Engineer: The target is a barstar (barnase inhibitor) domain-containing protein from Actinomycetes: MDEVIEVLRREFEAEEGSFLLRLRGDLEWDRTAFSRLERAMRTACECSQGSEKLDRWLAEGFYEIATWVPVWTSHPNFPRPTPAAYYEDCTERISDLAGWFFRGWHNYGEGYQWSDV

The starting binder is this nanobody: QVQLVESGGGLVQPGGSLRLSCAASGFPSHMFAPLYMGWFRQAPGQGLEAVAAINIFRDTTYYADSVKGRFTISRDNSKNTLYLQMNSLRAEDTAVYYCAALFVDIEPLSDDYDYWGQGTLVTVSS

Computed backbone of the complex, before any changes:
Amino acid sequence: MDEVIEVLRREFEAEEGSFLLRLRGDLEWDRTAFSRLERAMRTACECSQGSEKLDRWLAEGFYEIATWVPVWTSHPNFPRPTPAAYYEDCTERISDLAGWFFRGWHNYGEGYQWSDV
Amino acid sequence: QVQLVESGGGLVQPGGSLRLSCAASGFPSHMFAPLYMGWFRQAPGQGLEAVAAINIFRDTTYYADSVKGRFTISRDNSKNTLYLQMNSLRAEDTAVYYCAALFVDIEPLSDDYDYWGQGTLVTVSS
Repeated sequence: MDEVIEVLRREFEAEEGSFLLRLRGDLEWDRTAFSRLERAMRTACECSQGSEKLDRWLAEGFYEIATWVPVWTSHPNFPRPTPAAYYEDCTERISDLAGWFFRGWHNYGEGYQWSDV
Repeated sequence: QVQLVESGGGLVQPGGSLRLSCAASGFPSHMFAPLYMGWFRQAPGQGLEAVAAINIFRDTTYYADSVKGRFTISRDNSKNTLYLQMNSLRAEDTAVYYCAALFVDIEPLSDDYDYWGQGTLVTVSS
């Protein structure tokens, strides 16, 4: 959990090497950085299951990622990653994880296993 | 609402200097600030000309050939303020100068910017 929190803190602060800094500073969808971010977000959801309280900074980070990454990267001039199905799966995953984090539950069936994108 | 407000224009003699400022506010999120901010100018009877741009995340700067070495674009992260230091001014620099913000595009010196200020007049004359 402490490792996951540190990964998310670095991401939400757009530190060097983060997915967000590569996306905004270099106009590049870094697939390795995305996978690291996605796994940390997923683990945070799993670790928060059963809790009725959310850390505000985590909630802000999840909200910002889910709200702005799709908006930013849907612009006609943004060089989206290929294939388009991968990009679409990534944006759906971010939305699903944010929904899970805020609600404490997700819409997939019992026993659902979250795979890497 | 996004607002861009320029200041610092005025009358200056050839060879003089001016510093333009642009105060930006109303961005929807501090995480998703504009990608580029830039300065544009329009002289009387002329089209809009890109002057300089800066990538907000990397601080990489871009300049039109006509101003390289004389003008410097910069920003103050803590005040959400963009600057244009204009040195060695010439009569040809006389124009209305506009601050602009671009959220999503990869061409820093294009005129496809999303938000524009109302402009500040710079007059270079004896």

What is the site like?

Analyst: It is mostly helical. The target offers hydrophobic residues such as L20, L21, W68 and W72 among charged ones, including E16, R24, D26 and E64. Numbering is sequential along each chain, with no antibody scheme. All structures and outcomes here are computed predictions of the interface, not measurements.

Engineer: What does L35→K + I106→V do to the binder?

Analyst: It brings a large predicted loss. L35 in CDR1 rests against the target's R24 and L27, and I106 in CDR3 also meets L27. The variant cannot be placed reliably. Lysine may be repelled by R24, but the two mutations are not separated.

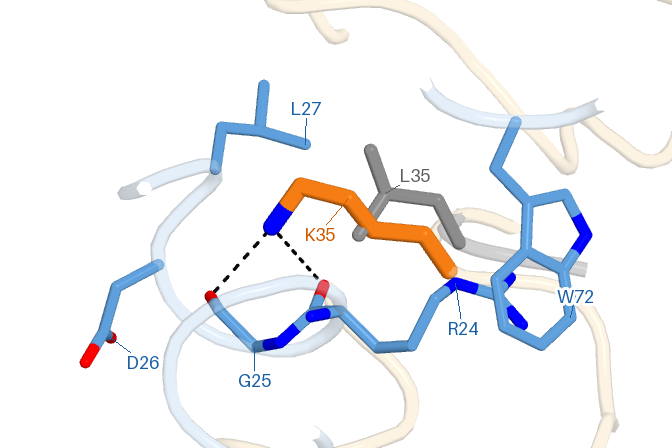
L35→K near target R24, L27 and W72, with the old side chain gray, the new one orange and target residues blue. Dashes in these pictures mark polar contacts in a single prediction; the text counts only contacts that most of the models share.

Engineer: And R58→K, in CDR2?

Analyst: Predicted affinity is about the same, and the parent sequence stays. Arginine forms salt bridges with the target's E16 and D26 and lies against L21 and G25, near the like-charged R22. Lysine keeps the packing and the D26 bridge, suggesting that the E16 bridge is dispensable here.

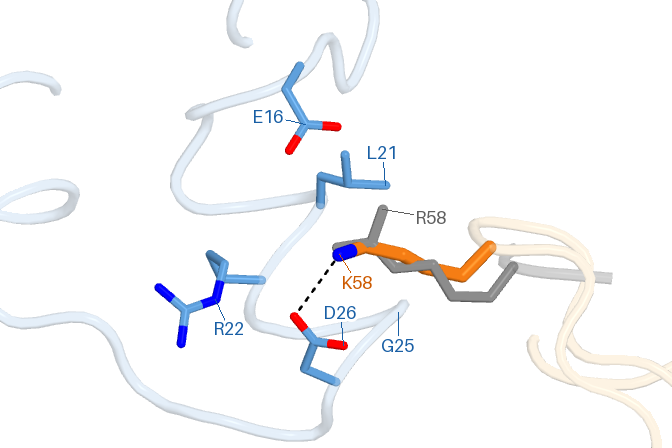
R58→K beside target E16, R22 and D26.

Engineer: How does V104→P fare?

Analyst: It comes out far behind in the prediction. This CDR3 valine touches the target's H75, and with proline no dependable binding arrangement emerges. Proline restricts the backbone and removes its amide hydrogen, which may distort the loop.

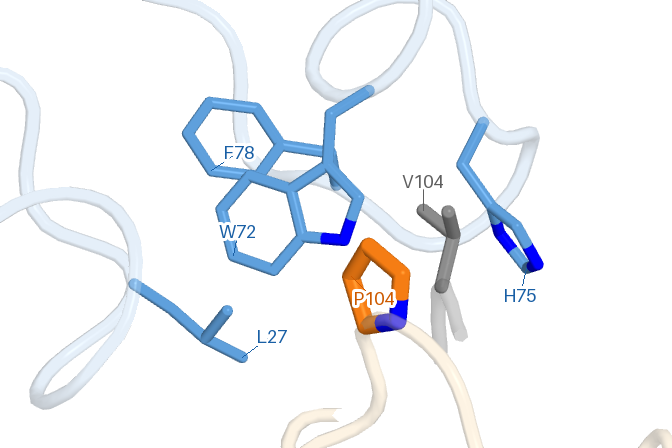
V104→P near target W72, H75 and F78.

Engineer: What about L35→D?

Analyst: It is predicted to impair binding, and the binder's placement becomes uncertain. Although aspartate could in principle pair with the target's R24, it probably cannot replace leucine's nonpolar contact with L27 and the hydrocarbon stem of that arginine.

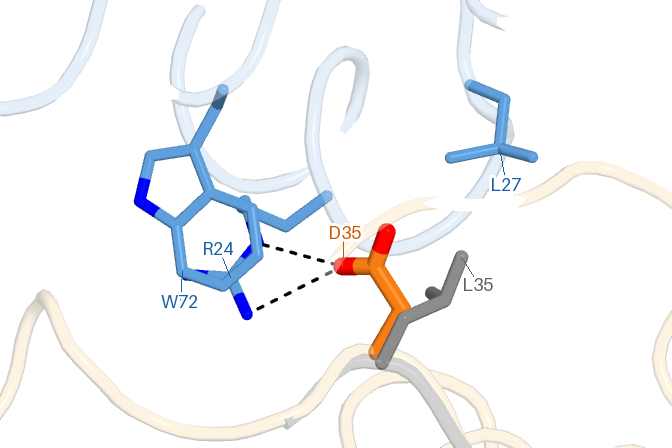
L35→D with target R24, L27 and W72.

Engineer: What happens with R58→T?

Analyst: Predicted affinity is much lower, with no trustworthy model of the complex. Threonine is short and neutral, so it presumably gives up the pairing with the target's D26 that both arginine and lysine provide.

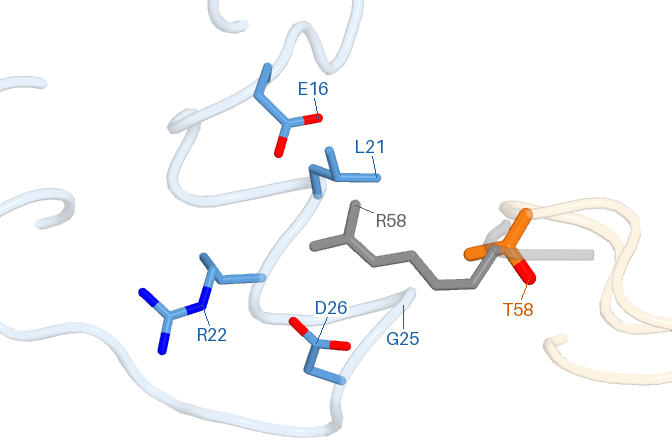
R58→T near target E16, L21 and D26.

Engineer: And F103→R, in CDR3?

Analyst: That is a predicted loss. The backbone of F103 hydrogen-bonds to the target's R24, whereas the new arginine loses that bond and only grazes V71. Binder L35 gains contact with target G25, and binder V104 with target F78, without making up the difference. A side-chain swap can evidently disturb a backbone interaction.

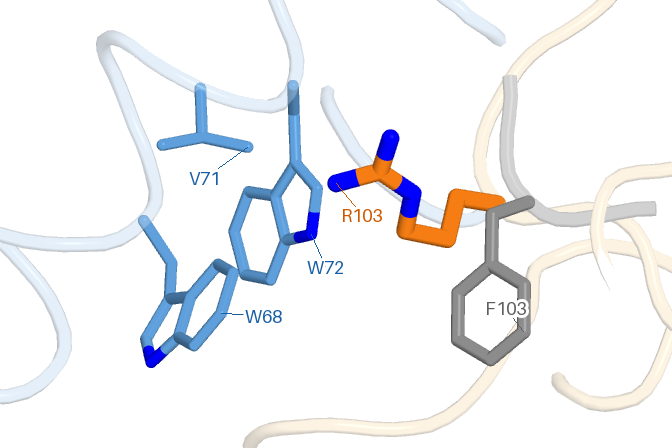
F103→R beside target W68, V71 and W72.

Engineer: How does P28→V + F57→V compare?

Analyst: The pair comes out behind in the prediction. P28 in CDR1 sits against the target's W68, while F57 in CDR2 covers L21, R24 and G25. The variant's contacts are uncertain. A looser CDR1 or less hydrophobic coverage from CDR2 could be responsible.

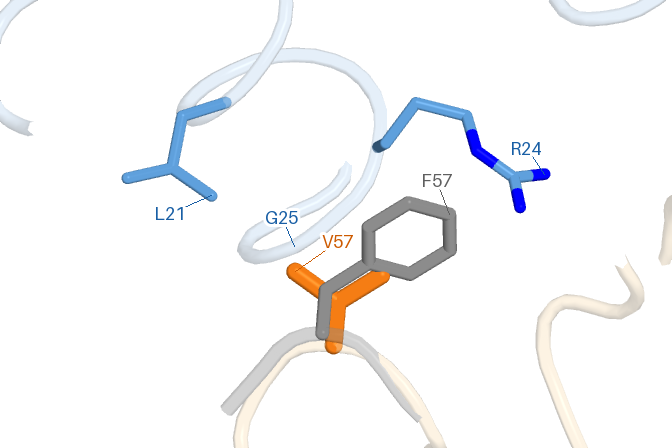
F57→V with target L21, R24 and G25.

Engineer: What does F32→Y do?

Analyst: It is predicted to improve binding and enters the parent sequence. In CDR1, phenylalanine contacts the target's E64 and W68, while tyrosine contacts L20, E64 and W72. The ring appears to settle differently, perhaps because a polar tip suits this mixed surface, though no new hydrogen bond appears in this model.

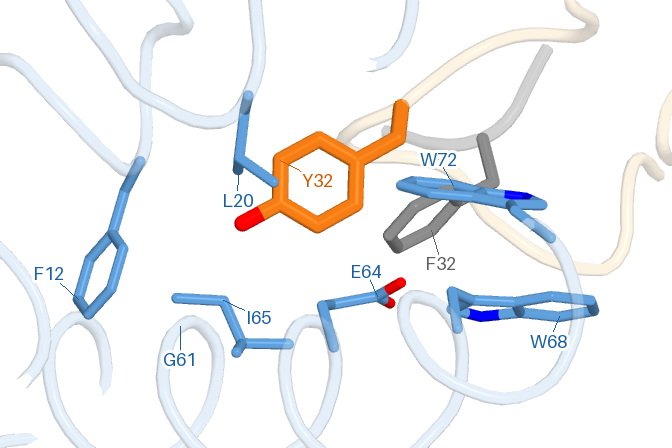
F32→Y among target L20, E64, W68 and W72.

Engineer: And F57→W?

Analyst: It gives a predicted gain and is carried forward alongside Y32. In the parent sequence, F57 meets the target's A14, L21 and R24. Tryptophan keeps these and reaches W72 too, so its larger ring system probably fills the space more completely.

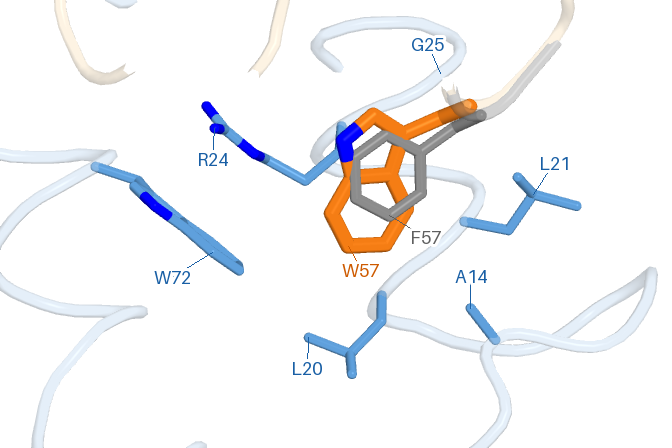
F57→W among target A14, L21, R24 and W72.

Engineer: What about D111→P?

Analyst: It is predicted to be tolerated, with essentially no change, and is not kept. Neither residue makes lasting contact with the target, which may explain this CDR3 position's indifference to the swap.

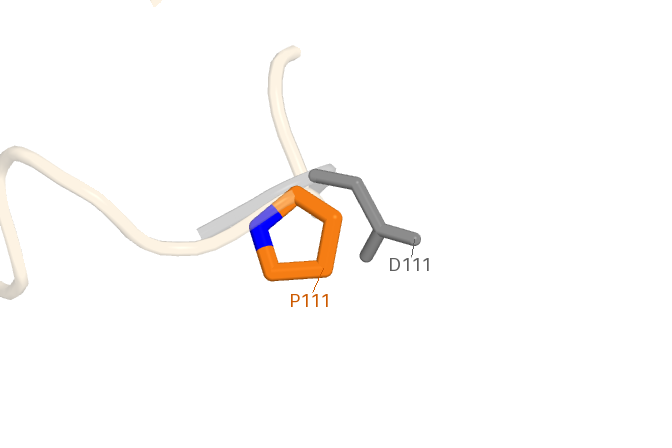
D111→P, with no target residue close enough to draw.

Engineer: How does R58→H do?

Analyst: It is predicted to be severely damaging. Histidine touches the target's G25 and hydrogen-bonds to its backbone, but arginine's salt bridges to E16 and D26 and its packing against L21 disappear. A shorter, mostly neutral ring seems poorly suited to this acidic patch.

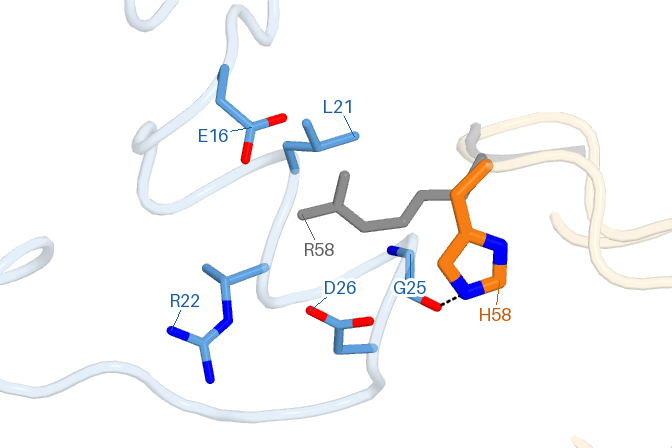
R58→H near target E16, G25 and D26.

Engineer: And W57→I?

Analyst: Predicted affinity is far lower. Tryptophan spans the target's A14, L21, R24 and W72, while the isoleucine variant has no reliable placement. Hydrophobicity alone appears insufficient without a broad, flat ring.

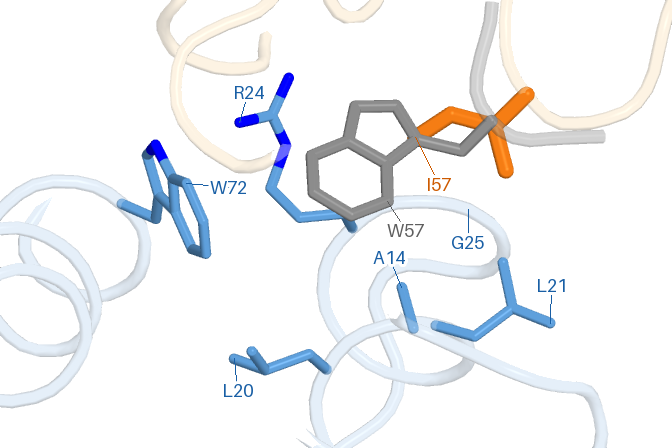
W57→I among target A14, L21, R24 and W72.

Engineer: What comes of N55→T, also in CDR2?

Analyst: The variant falls behind in the prediction. Asparagine hydrogen-bonds to the backbone of the target's R24, and threonine holds no consistent contact. Its hydroxyl sits closer to the main chain than asparagine's amide does and may not reach.

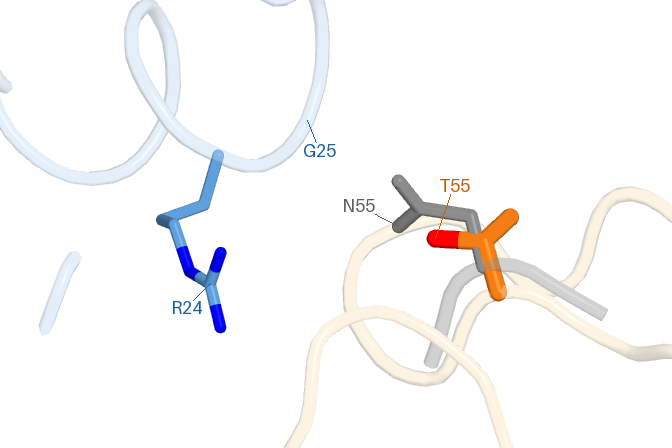
N55→T beside target R24 and G25.

Engineer: How about I56→V + D105→G?

Analyst: This variant comes out ahead in the prediction, and both mutations join the parent sequence. Position 56 in CDR2 has no stable target contact either way. In CDR3, D105 lies against the target's H75 and hydrogen-bonds to N77, whereas glycine merely brushes H75, so the local contacts do not explain the gain.

Elsewhere, binder Y32 leaves target W68, packs against F12 and hydrogen-bonds to its backbone, while binder W57 adds target L20. The pair may let these aromatic residues seat better, but neither mutation can be credited alone.

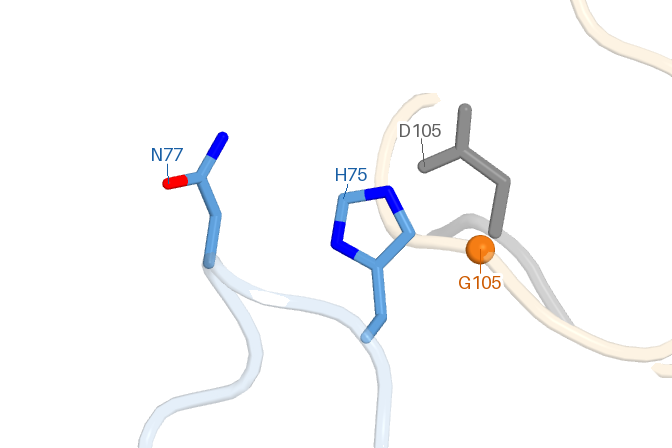
D105→G beside target H75 and N77.

Engineer: What does W57→D + R58→Y do?

Analyst: The predicted loss is large, and the complex cannot be modelled with confidence. The pair removes both the ring that covers the target's hydrophobic patch around L21 and the charge that pairs with E16 and D26. Given the single mutations at these positions, both changes probably contribute.

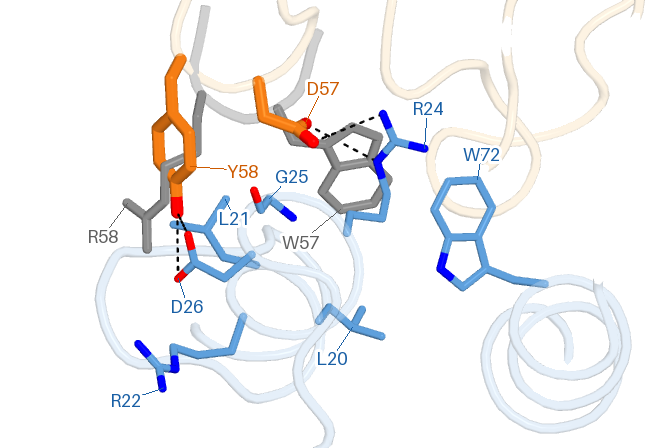
W57→D + R58→Y near target L21, R24, D26 and W72.

Engineer: And L35→N?

Analyst: It is predicted to impair binding greatly. Asparagine still touches the target's L27 and trades packing against R24 for a hydrogen bond to its backbone, but the binder shifts. Some contacts form, including a bond from the binder's A33 backbone to R24. Others vanish, including the bond from binder Y32 to target F12. Leucine's nonpolar fit may help hold CDR1 in register.

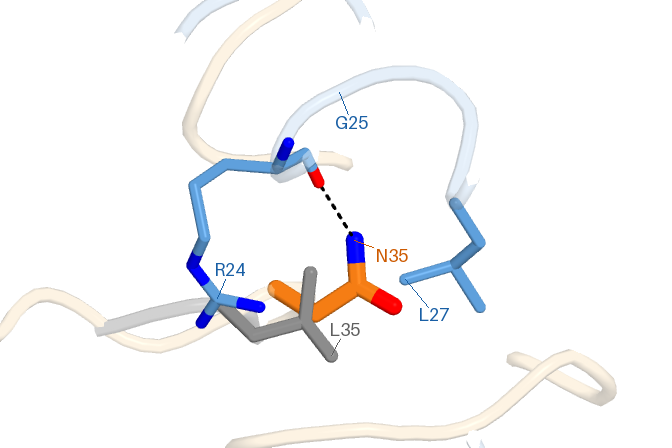
L35→N with target R24, G25 and L27.

Engineer: What does R58→H do in the current parent sequence?

Analyst: Predicted affinity is lower, though the drop is less severe than in the earlier background. Histidine retains only contact with the target's G25, and binder Y32 stops packing against target F12. The missing salt bridges are again a likely cause, and R58 stays.

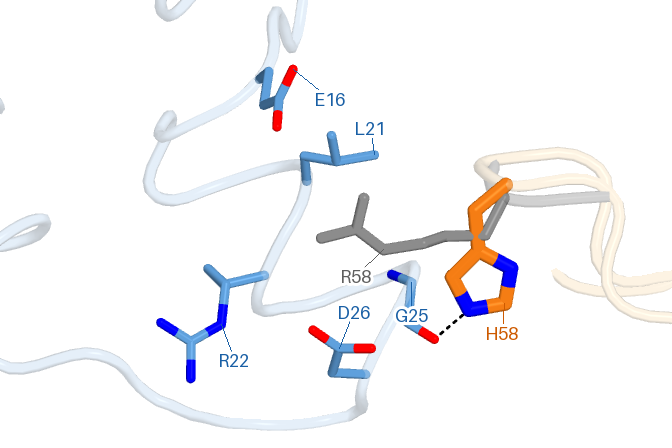
R58→H beside target E16, L21, G25 and D26.

Engineer: Which design ranks highest overall?

Analyst: The one carrying F32→Y + I56→V + F57→W + D105→G, which comes out far ahead of the start in the prediction and has a confidently modelled interface: QVQLVESGGGLVQPGGSLRLSCAASGFPSHMYAPLYMGWFRQAPGQGLEAVAAINVWRDTTYYADSVKGRFTISRDNSKNTLYLQMNSLRAEDTAVYYCAALFVGIEPLSDDYDYWGQGTLVTVSS

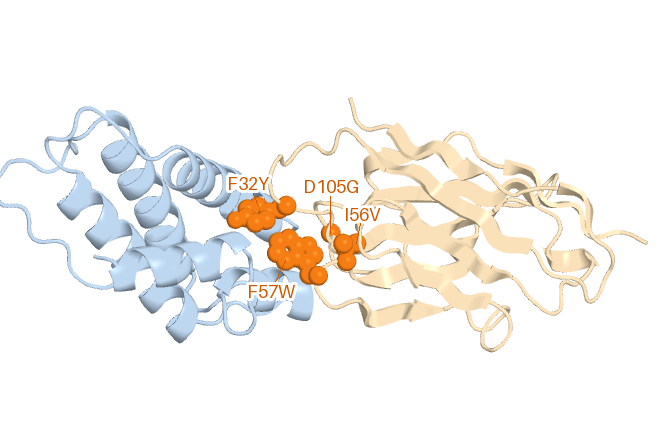
The whole final complex, with the target pale blue, the binder pale orange and side chains that differ from the start as orange spheres.

Engineer: What does this target want from a binder?

Analyst: The predictions favor large aromatics at binder positions 32 and 57: tyrosine against the target's F12 and E64, tryptophan over A14, L21 and R24, and both meeting L20 and W72. Position 58 calls for a long, positive side chain, arginine or lysine, that reaches target D26. They also favor leucine at 35 against target R24 and L27, asparagine at 55 bonding to the R24 backbone, and keeping F103, whose backbone bonds to the same residue. V56 and G105 are supported only as a pair.

They argue against charged or polar residues at 35, smaller nonaromatic ones at 57, neutral ones at 58, and proline at 104. A new hydrogen bond is no assurance of higher predicted affinity when it costs nonpolar packing or a salt bridge.